The starting design was a nanobody that sat against loops and strands of the ADP-ribose glycohydrolase OARD1, using framework residues as well as its CDR loops. The structures here are models, so read every effect on binding as a prediction.

Target sequence: MAGSPNEDSEGSRITYVKGDLFACPQTDSLVHCISEDCRMGAGIAVLFKKKFGGVQELLNQQKKSGEVAVLKRDGRYIYYLITKKRASHKPTYENLRKSLEAMKSHCLKNGVTDLSMPRIGCGLDRLQWENVSAIIEEVFEATDIRITVYTL

Starting nanobody: QVQLQESGGGLVQPGGSLRLSCAASGDDISDFRMGWYRQAPGHQRELVAVKRSGRTASYTESVKGRFTISRDNARKMVYLQMNSLKPEDTAVYYCNAVSREYRGYYLPAKEYWGQGTQVTVSS

This is the structural model for those sequences.
């Protein structure tokens, strides 16, 4: 299991919370990874699809690996990092980084200050959280955006 | 706990200004993320501005350069100065407060909303 949550420190971008991601504040923007085909057929993506819908809206954005698709929902954004071409493929750290950069740009333009997410890219996608979390820290280093990672 | 009450809304002509106030009562708000959101009839609620103590404020693109969020923690007040108002700014404006207290592996966030104040920009 990737490290246990402790307390949020001023030197750390990421805070860990054990609990249900969808119980985060209603004003936090949410993040997860999907493929270009927006199938959302497994893992936490099923819950995002059930809660927020918008599959056709996402498809219409025609985002490619390394980009981000976005839904606007009641004062927050739901970010869909596009990290692979098809649902059956595996993401790369390069495409994850590119998607995170695109998301950061959208956050800064639109006033997003808080992101809540699962351990993205891990589990079925097989990326290592140590590496993913390091990329997140690097991408968001120069921002005041706070990131909360929810674990079960 | 925290209760939030907005004031300062009203009718104003395009190009005009308004200053919204949000008075908090109850717990200290120094560690809270304070924010303003707005909702026009038939539209989803939108982010306007967010401010944490000691941090740079964040704004949605459509209000940058026109709106300024500020806060006075000692008086438990949050403000939204709205300049160069446009008809598109017409909405009910809501104050929001969010706190996270971390203890161990489980700590539910605390989120509070005011009841809103109407801003109408019309000639």
């Amino acid at each position: 299991m990737a490290g246990s949550p402790n307390e949020d420190s001023e030197g750390s971008r990421i805070t860990y919370v054990k609990g249900d991601l969808f119980a985060c504040p209603q004003t936090d923007s949410l993040v997860h990874c999907i493929s270009e085909d927006c199938r959302m057929g497994a893992g936490i993506a099923v819950l995002f699809k059930k809660k927020f819908g918008g599959v056709q809206e996402l498809l219409n954005q025609q985002k490619k690996s390394g980009e981000v698709a976005v839904l606007k929902r009641d004062g927050r954004y739901i970010y869909y990092l596009i990290t692979k071409k098809r649902a059956s493929h595996k993401p790369t750290y390069e495409n994850l980084r590119k998607s995170l950069e695109a998301m950061k740009s959208h956050c800064l333009k639109n006033g997003v200050t808080d992101l809540s997410m699962p351990r993205i890219g891990c589990g079925l996608d097989r990326l290592q959280w140590e590496n993913v979390s390091a990329i997140i820290e690097e991408v968001f280093e120069a921002t005041d955006i706070r990131i909360t990672v929810y674990t079960l | 706990q925290v209760q939030l009450q907005e004031s300062g809304g009203g009718l104003v002509q395009p190009g005009g200004s308004l200053r919204l106030s949000c008075a908090a009562s109850g717990d200290d708000i120094s560690d809270f993320r304070m924010g303003w959101y707005r909702q026009a009839p038939g539209h989803q609620r939108e982010l306007v501005a967010v401010k944490r103590s000691g941090r740079t404020a964040s704004y949605t693109e459509s209000v940058k350069g026109r709106f300024t969020i500020s806060r006075d923690n000692a008086r438990k007040m949050v403000y939204l100065q709205m300049n160069s108002l446009k008809p598109e700014d017409t909405a009910v404006y809501y104050c929001n407060a969010v706190s996270r207290e971390y203890r161990g592996y489980y700590l539910p966030a605390k989120e509070y909303w005011g009841q809103g104040t109407q801003v109408t920009v019309s000639s």

Numbering is sequential along each chain, not an antibody scheme. The binder's framework lay against target Thr27 and the region from Lys72 to Gly75. Arg33 in CDR1 and Arg52 and Arg55 in CDR2 faced target aspartates, while CDR3 covered target Pro25 and reached Lys18. Each mutant was built on the current lead and compared with it.

With Val98 to Asn, Tyr106 to Val, Ala109 to Tyr and Glu111 to Asp, all in CDR3, the binder was predicted to hold the target much less firmly. Glu111 had hydrogen-bonded to target Gln26 and Thr27, but the shorter Asp only grazed Gln26. Asn98 lost its packing on target Pro25, although Tyr109 packed on Cys24 and Pro25. Either loss could have contributed.

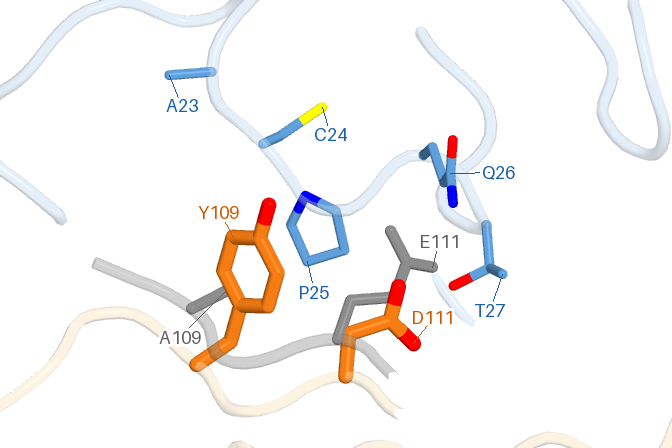
Glu111 to Asp and Ala109 to Tyr near target Pro25, Gln26 and Thr27, with old side chains gray, new ones orange and target residues blue. In every panel, a dashed line is a polar contact in that particular model; the description keeps to bonds found in a majority of the models.

On the next prediction, Arg33 to Gly, Tyr102 to Ile, Tyr105 to Ser and Tyr106 to Gln would make binding far weaker. The model could not place this mutant reliably. It removed Arg33, which had formed salt bridges with target Asp28 and Asp114, and the ring that had rested on target Lys18, so no single cause stood out.

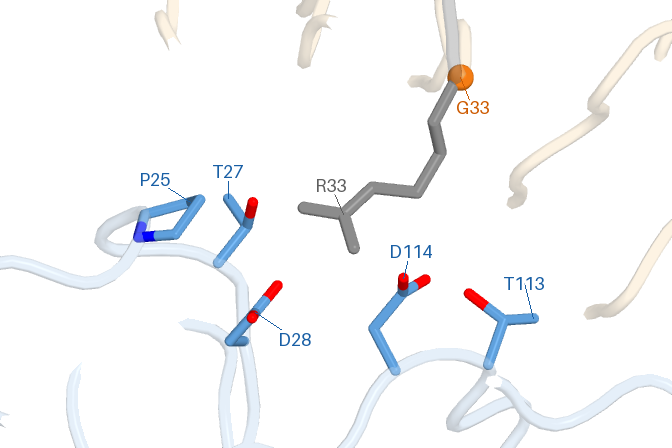
Arg33 to Gly, overlaid on the earlier pose, near target Thr27, Asp28 and Asp114.

Here Val50 to Ala, in CDR2, lowered predicted binding sharply. Valine had packed against target Thr113, which alanine scarcely reached. The missing methyl groups probably left a gap, and contacts shifted elsewhere too.

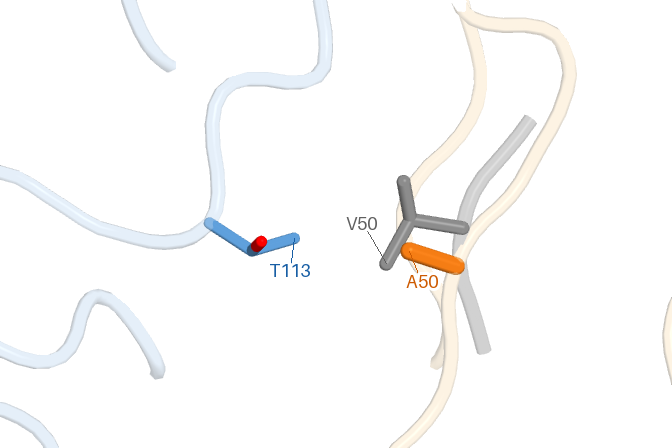
Val50 to Ala beside target Thr113.

For Pro108 to Asp, in CDR3, the computed verdict was stabilizing for binding, and this became the current lead. Neither residue touched the target consistently. Elsewhere, Tyr102 settled onto target Thr15 and Val17, and Arg33 traded its contacts with target Thr27 and Asp28 for a hydrogen bond to Thr113. Replacing the rigid proline may have let the loop rearrange.

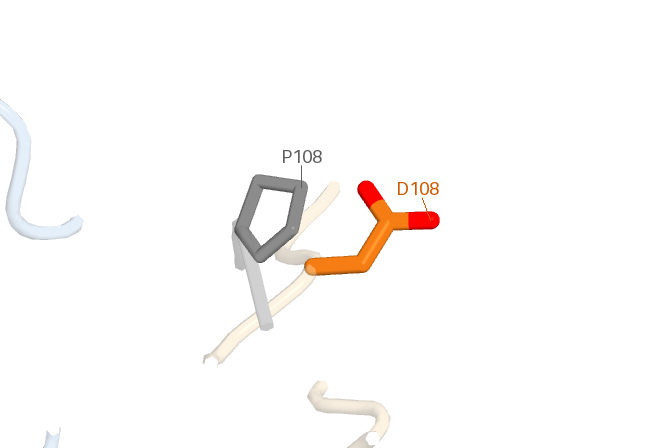
Pro108 to Asp, with no target residue close enough to draw.

When Arg55 to Gly went into CDR2, predicted affinity fell steeply. The salt bridge to target Asp144 disappeared, and glycine offered nothing in its place. That pairing apparently mattered in this background.

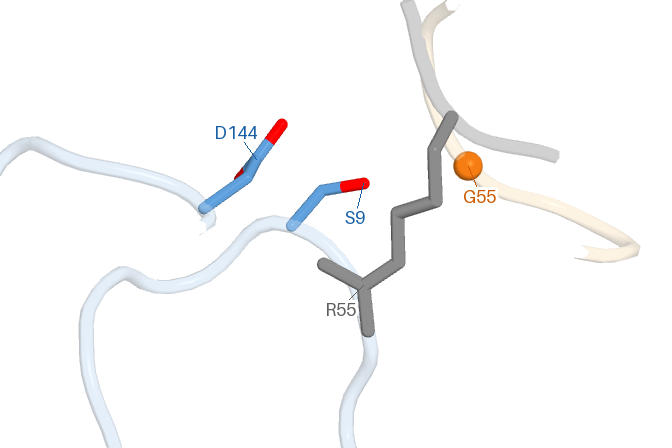
Arg55 to Gly near target Ser9 and Asp144.

With Arg33 to Leu, the modelled binder held the target less firmly. Arginine had hydrogen-bonded to target Thr113 and paired with Asp114. Leucine, uncharged and unable to hydrogen-bond through its side chain, merely brushed them, suggesting that this spot needed more than bulk.

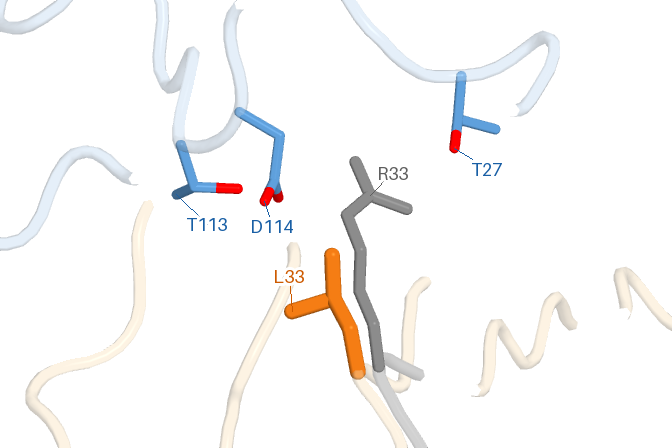
Arg33 to Leu near target Thr27, Thr113 and Asp114.

According to the model, Arg52 to Gly would make binding much weaker. Arg52 had sat near the like-charged target Arg146, but had also hydrogen-bonded to the backbone of target Asp144. Glycine made no lasting contact, so the lost bond, or added loop flexibility, may have outweighed any relief from repulsion.

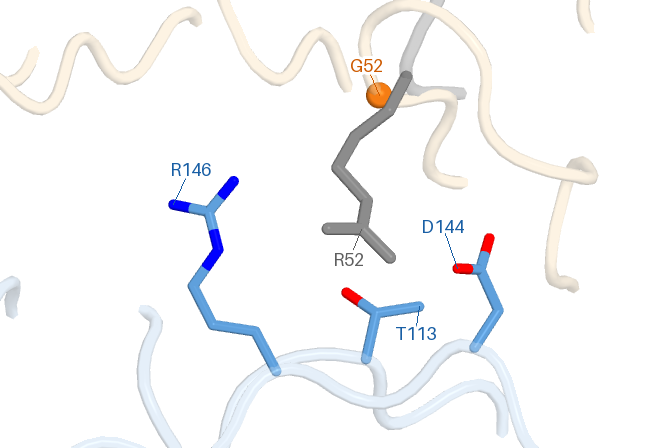
Arg52 to Gly near target Thr113, Asp144 and Arg146.

Next, Arg55 to Gly, Arg100 to Tyr, Glu101 to Asn and Tyr105 to Asn together raised predicted binding, and all four were carried forward. In CDR3, Arg100 had paired with target Asp28 and Asp114 while crowding the positive Arg146. Tyr100 instead packed on target Pro25 and hydrogen-bonded to Asp28, and Arg52 regained a salt bridge to target Asp114. Asn101 had no stable contact, and Asn105 kept a backbone hydrogen bond to target Lys18. Gly55 had been costly alone, so the other mutations presumably compensated, though none was isolated.

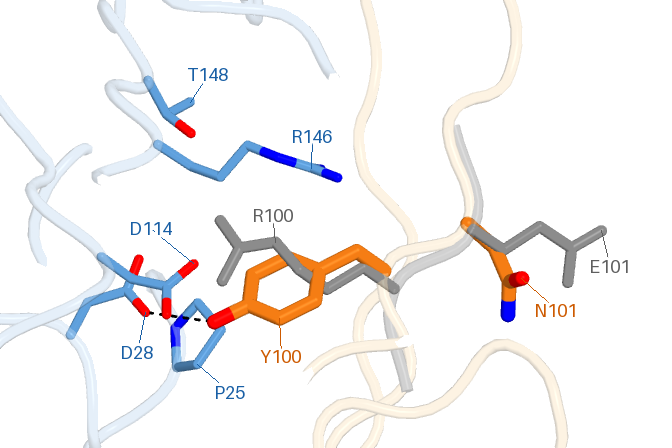
Arg100 to Tyr and Glu101 to Asn near target Pro25, Asp28, Asp114 and Arg146.

The mutant combining Arg52 to Gly, Thr56 to Glu, Tyr102 to Phe and Asn105 to Arg was computed to be strongly destabilizing for binding. No trustworthy pose emerged. Besides removing Arg52 again, it put a negative charge where Thr56 had hydrogen-bonded to target Asp144 and a positive one near target Lys18, both plausible sources of repulsion.

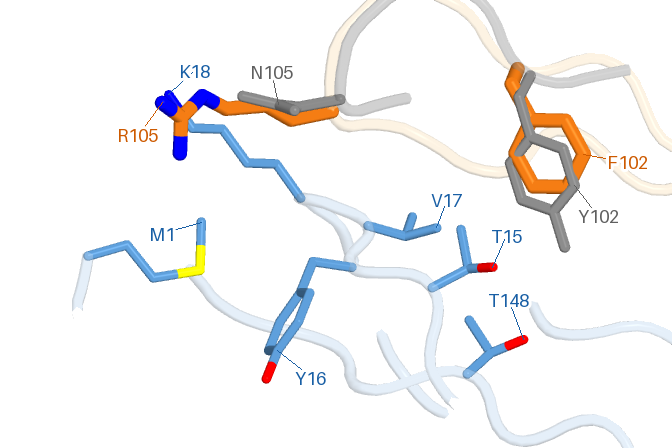
Tyr102 to Phe and Asn105 to Arg, overlaid on the earlier pose, beside target Thr15 through Lys18.

When Asn105 to Leu was introduced, expected affinity rose, giving a new current lead. Both residues made the same backbone-to-backbone hydrogen bond with target Lys18, so the contacts did not explain the gain. Leucine's greater preference for strand geometry might have helped.

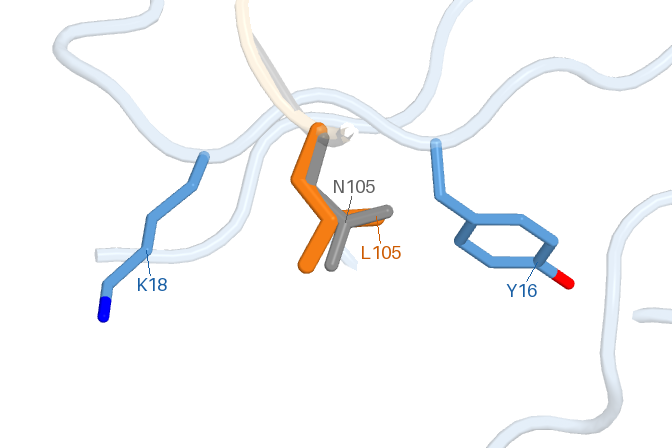
Asn105 to Leu beside target Tyr16 and Lys18.

With Tyr100 to His, the binder's predicted grip loosened. Histidine kept the packing on target Pro25 and the hydrogen bond to Asp28, but lacked the one tyrosine was by then making to Asp114. The shorter side chain probably could not reach both aspartates.

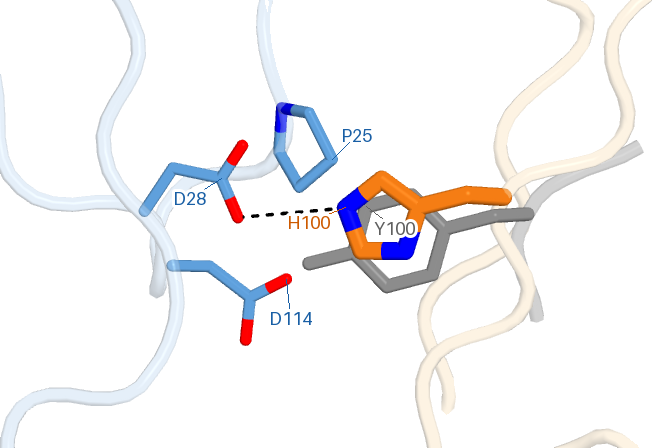
Tyr100 to His near target Pro25, Asp28 and Asp114.

As modelled, Arg52 to Leu, Asn96 to Val, Tyr100 to Phe and Glu111 to Pro would weaken binding greatly. The pose was uncertain. Arg52, Tyr100 and Glu111 had all made polar contacts with the target that their nonpolar replacements could not reproduce, but their separate costs were unresolved.

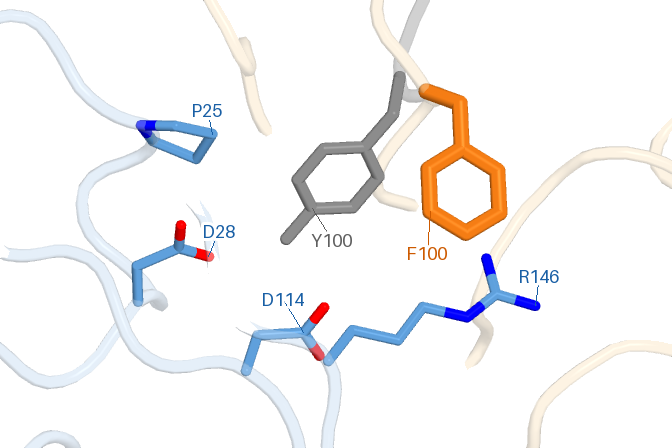
Tyr100 to Phe, overlaid on the earlier pose, near target Pro25, Asp28 and Asp114.

Here Tyr106 to Phe kept predicted binding about steady, and the lead retained tyrosine. Both rings packed on target Lys18, so the hydroxyl seemed dispensable.

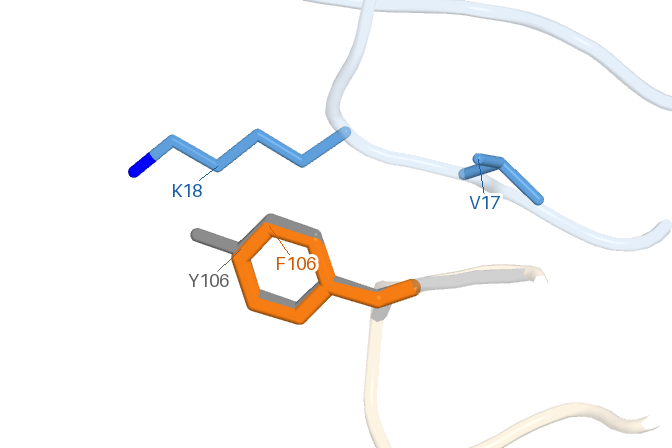
Tyr106 to Phe beside target Val17 and Lys18.

For Arg33 to His, the prediction was heavily destabilizing for binding, with no dependable pose. Histidine is shorter and mostly neutral, making it a poor stand-in for the salt bridge to target Asp114. That reading also fitted the leucine and glycine mutants.

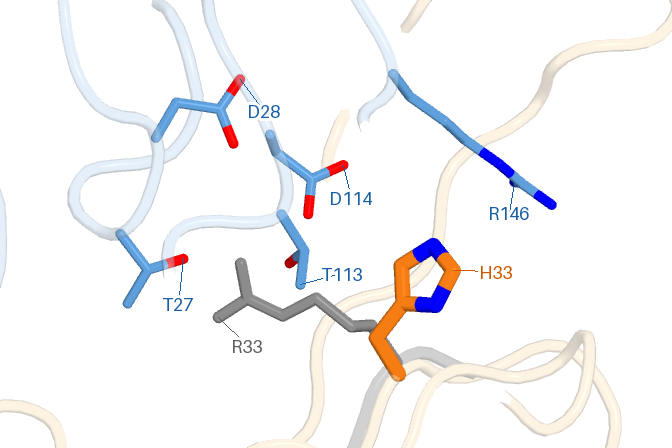
Arg33 to His, overlaid on the earlier pose, near target Asp28, Thr113 and Asp114.

When Ser58 to Asn, Tyr59 to Arg, Leu105 to Ile and Tyr106 to Trp went in together, computed affinity dropped a long way. In the lead, Ser58 had packed on target Gly111 and Tyr59 had bonded to its backbone, while Leu105 and Tyr106 met target Lys18. Both patches may have been disturbed, but the mutant's placement was too doubtful to tell.

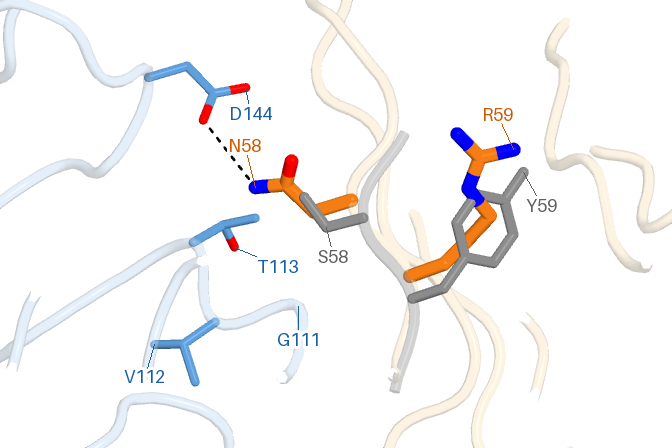
Tyr59 to Arg and Ser58 to Asn near target Gly111 through Thr113.

With Val50 to Phe, Thr56 to Arg, Leu107 to Tyr and Ala109 to Ile, the binder was expected to hold the target far less firmly. Again there was no convincing pose. Every replacement was larger than a residue already touching the target, at Thr113, Asp144, Val17 and Pro25 respectively, so crowding was a reasonable guess.

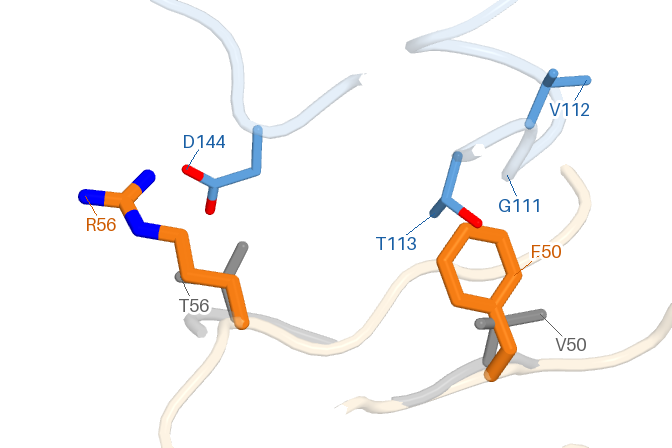
Thr56 to Arg and Val50 to Phe, overlaid on the earlier pose, near target Thr113 and Asp144.

The best design overall was the lead established by Asn105 to Leu, carrying Gly55, Tyr100, Asn101, Leu105 and Asp108. It was predicted to bind far better than the start, with a confidently modelled interface.

Final nanobody: QVQLQESGGGLVQPGGSLRLSCAASGDDISDFRMGWYRQAPGHQRELVAVKRSGGTASYTESVKGRFTISRDNARKMVYLQMNSLKPEDTAVYYCNAVSYNYRGLYLDAKEYWGQGTQVTVSS

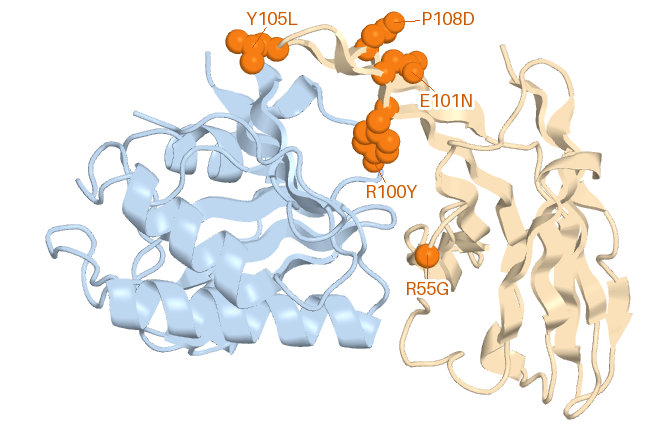
The final complex, with the target pale blue, the binder pale orange and side chains that differ from the start as orange spheres.

For this target, the predictions favored arginines at binder positions 33 and 52 facing target Asp114, and tyrosine at 100, packing on target Pro25 while hydrogen-bonding to Asp28 and Asp114. They favored valine at 50 against target Thr113, leucine over asparagine at 105, and aspartate over proline at 108. Either tyrosine or phenylalanine served at 106 against target Lys18. Binder Glu111, Thr56 and the framework contacts were part of the final interface, though never tested singly.

The models argued against replacing either of those arginines, shrinking Val50 or Tyr100, and dropping Arg55 without compensating changes. Enlarging several contact residues at once, or stripping several polar contacts together, also looked best avoided.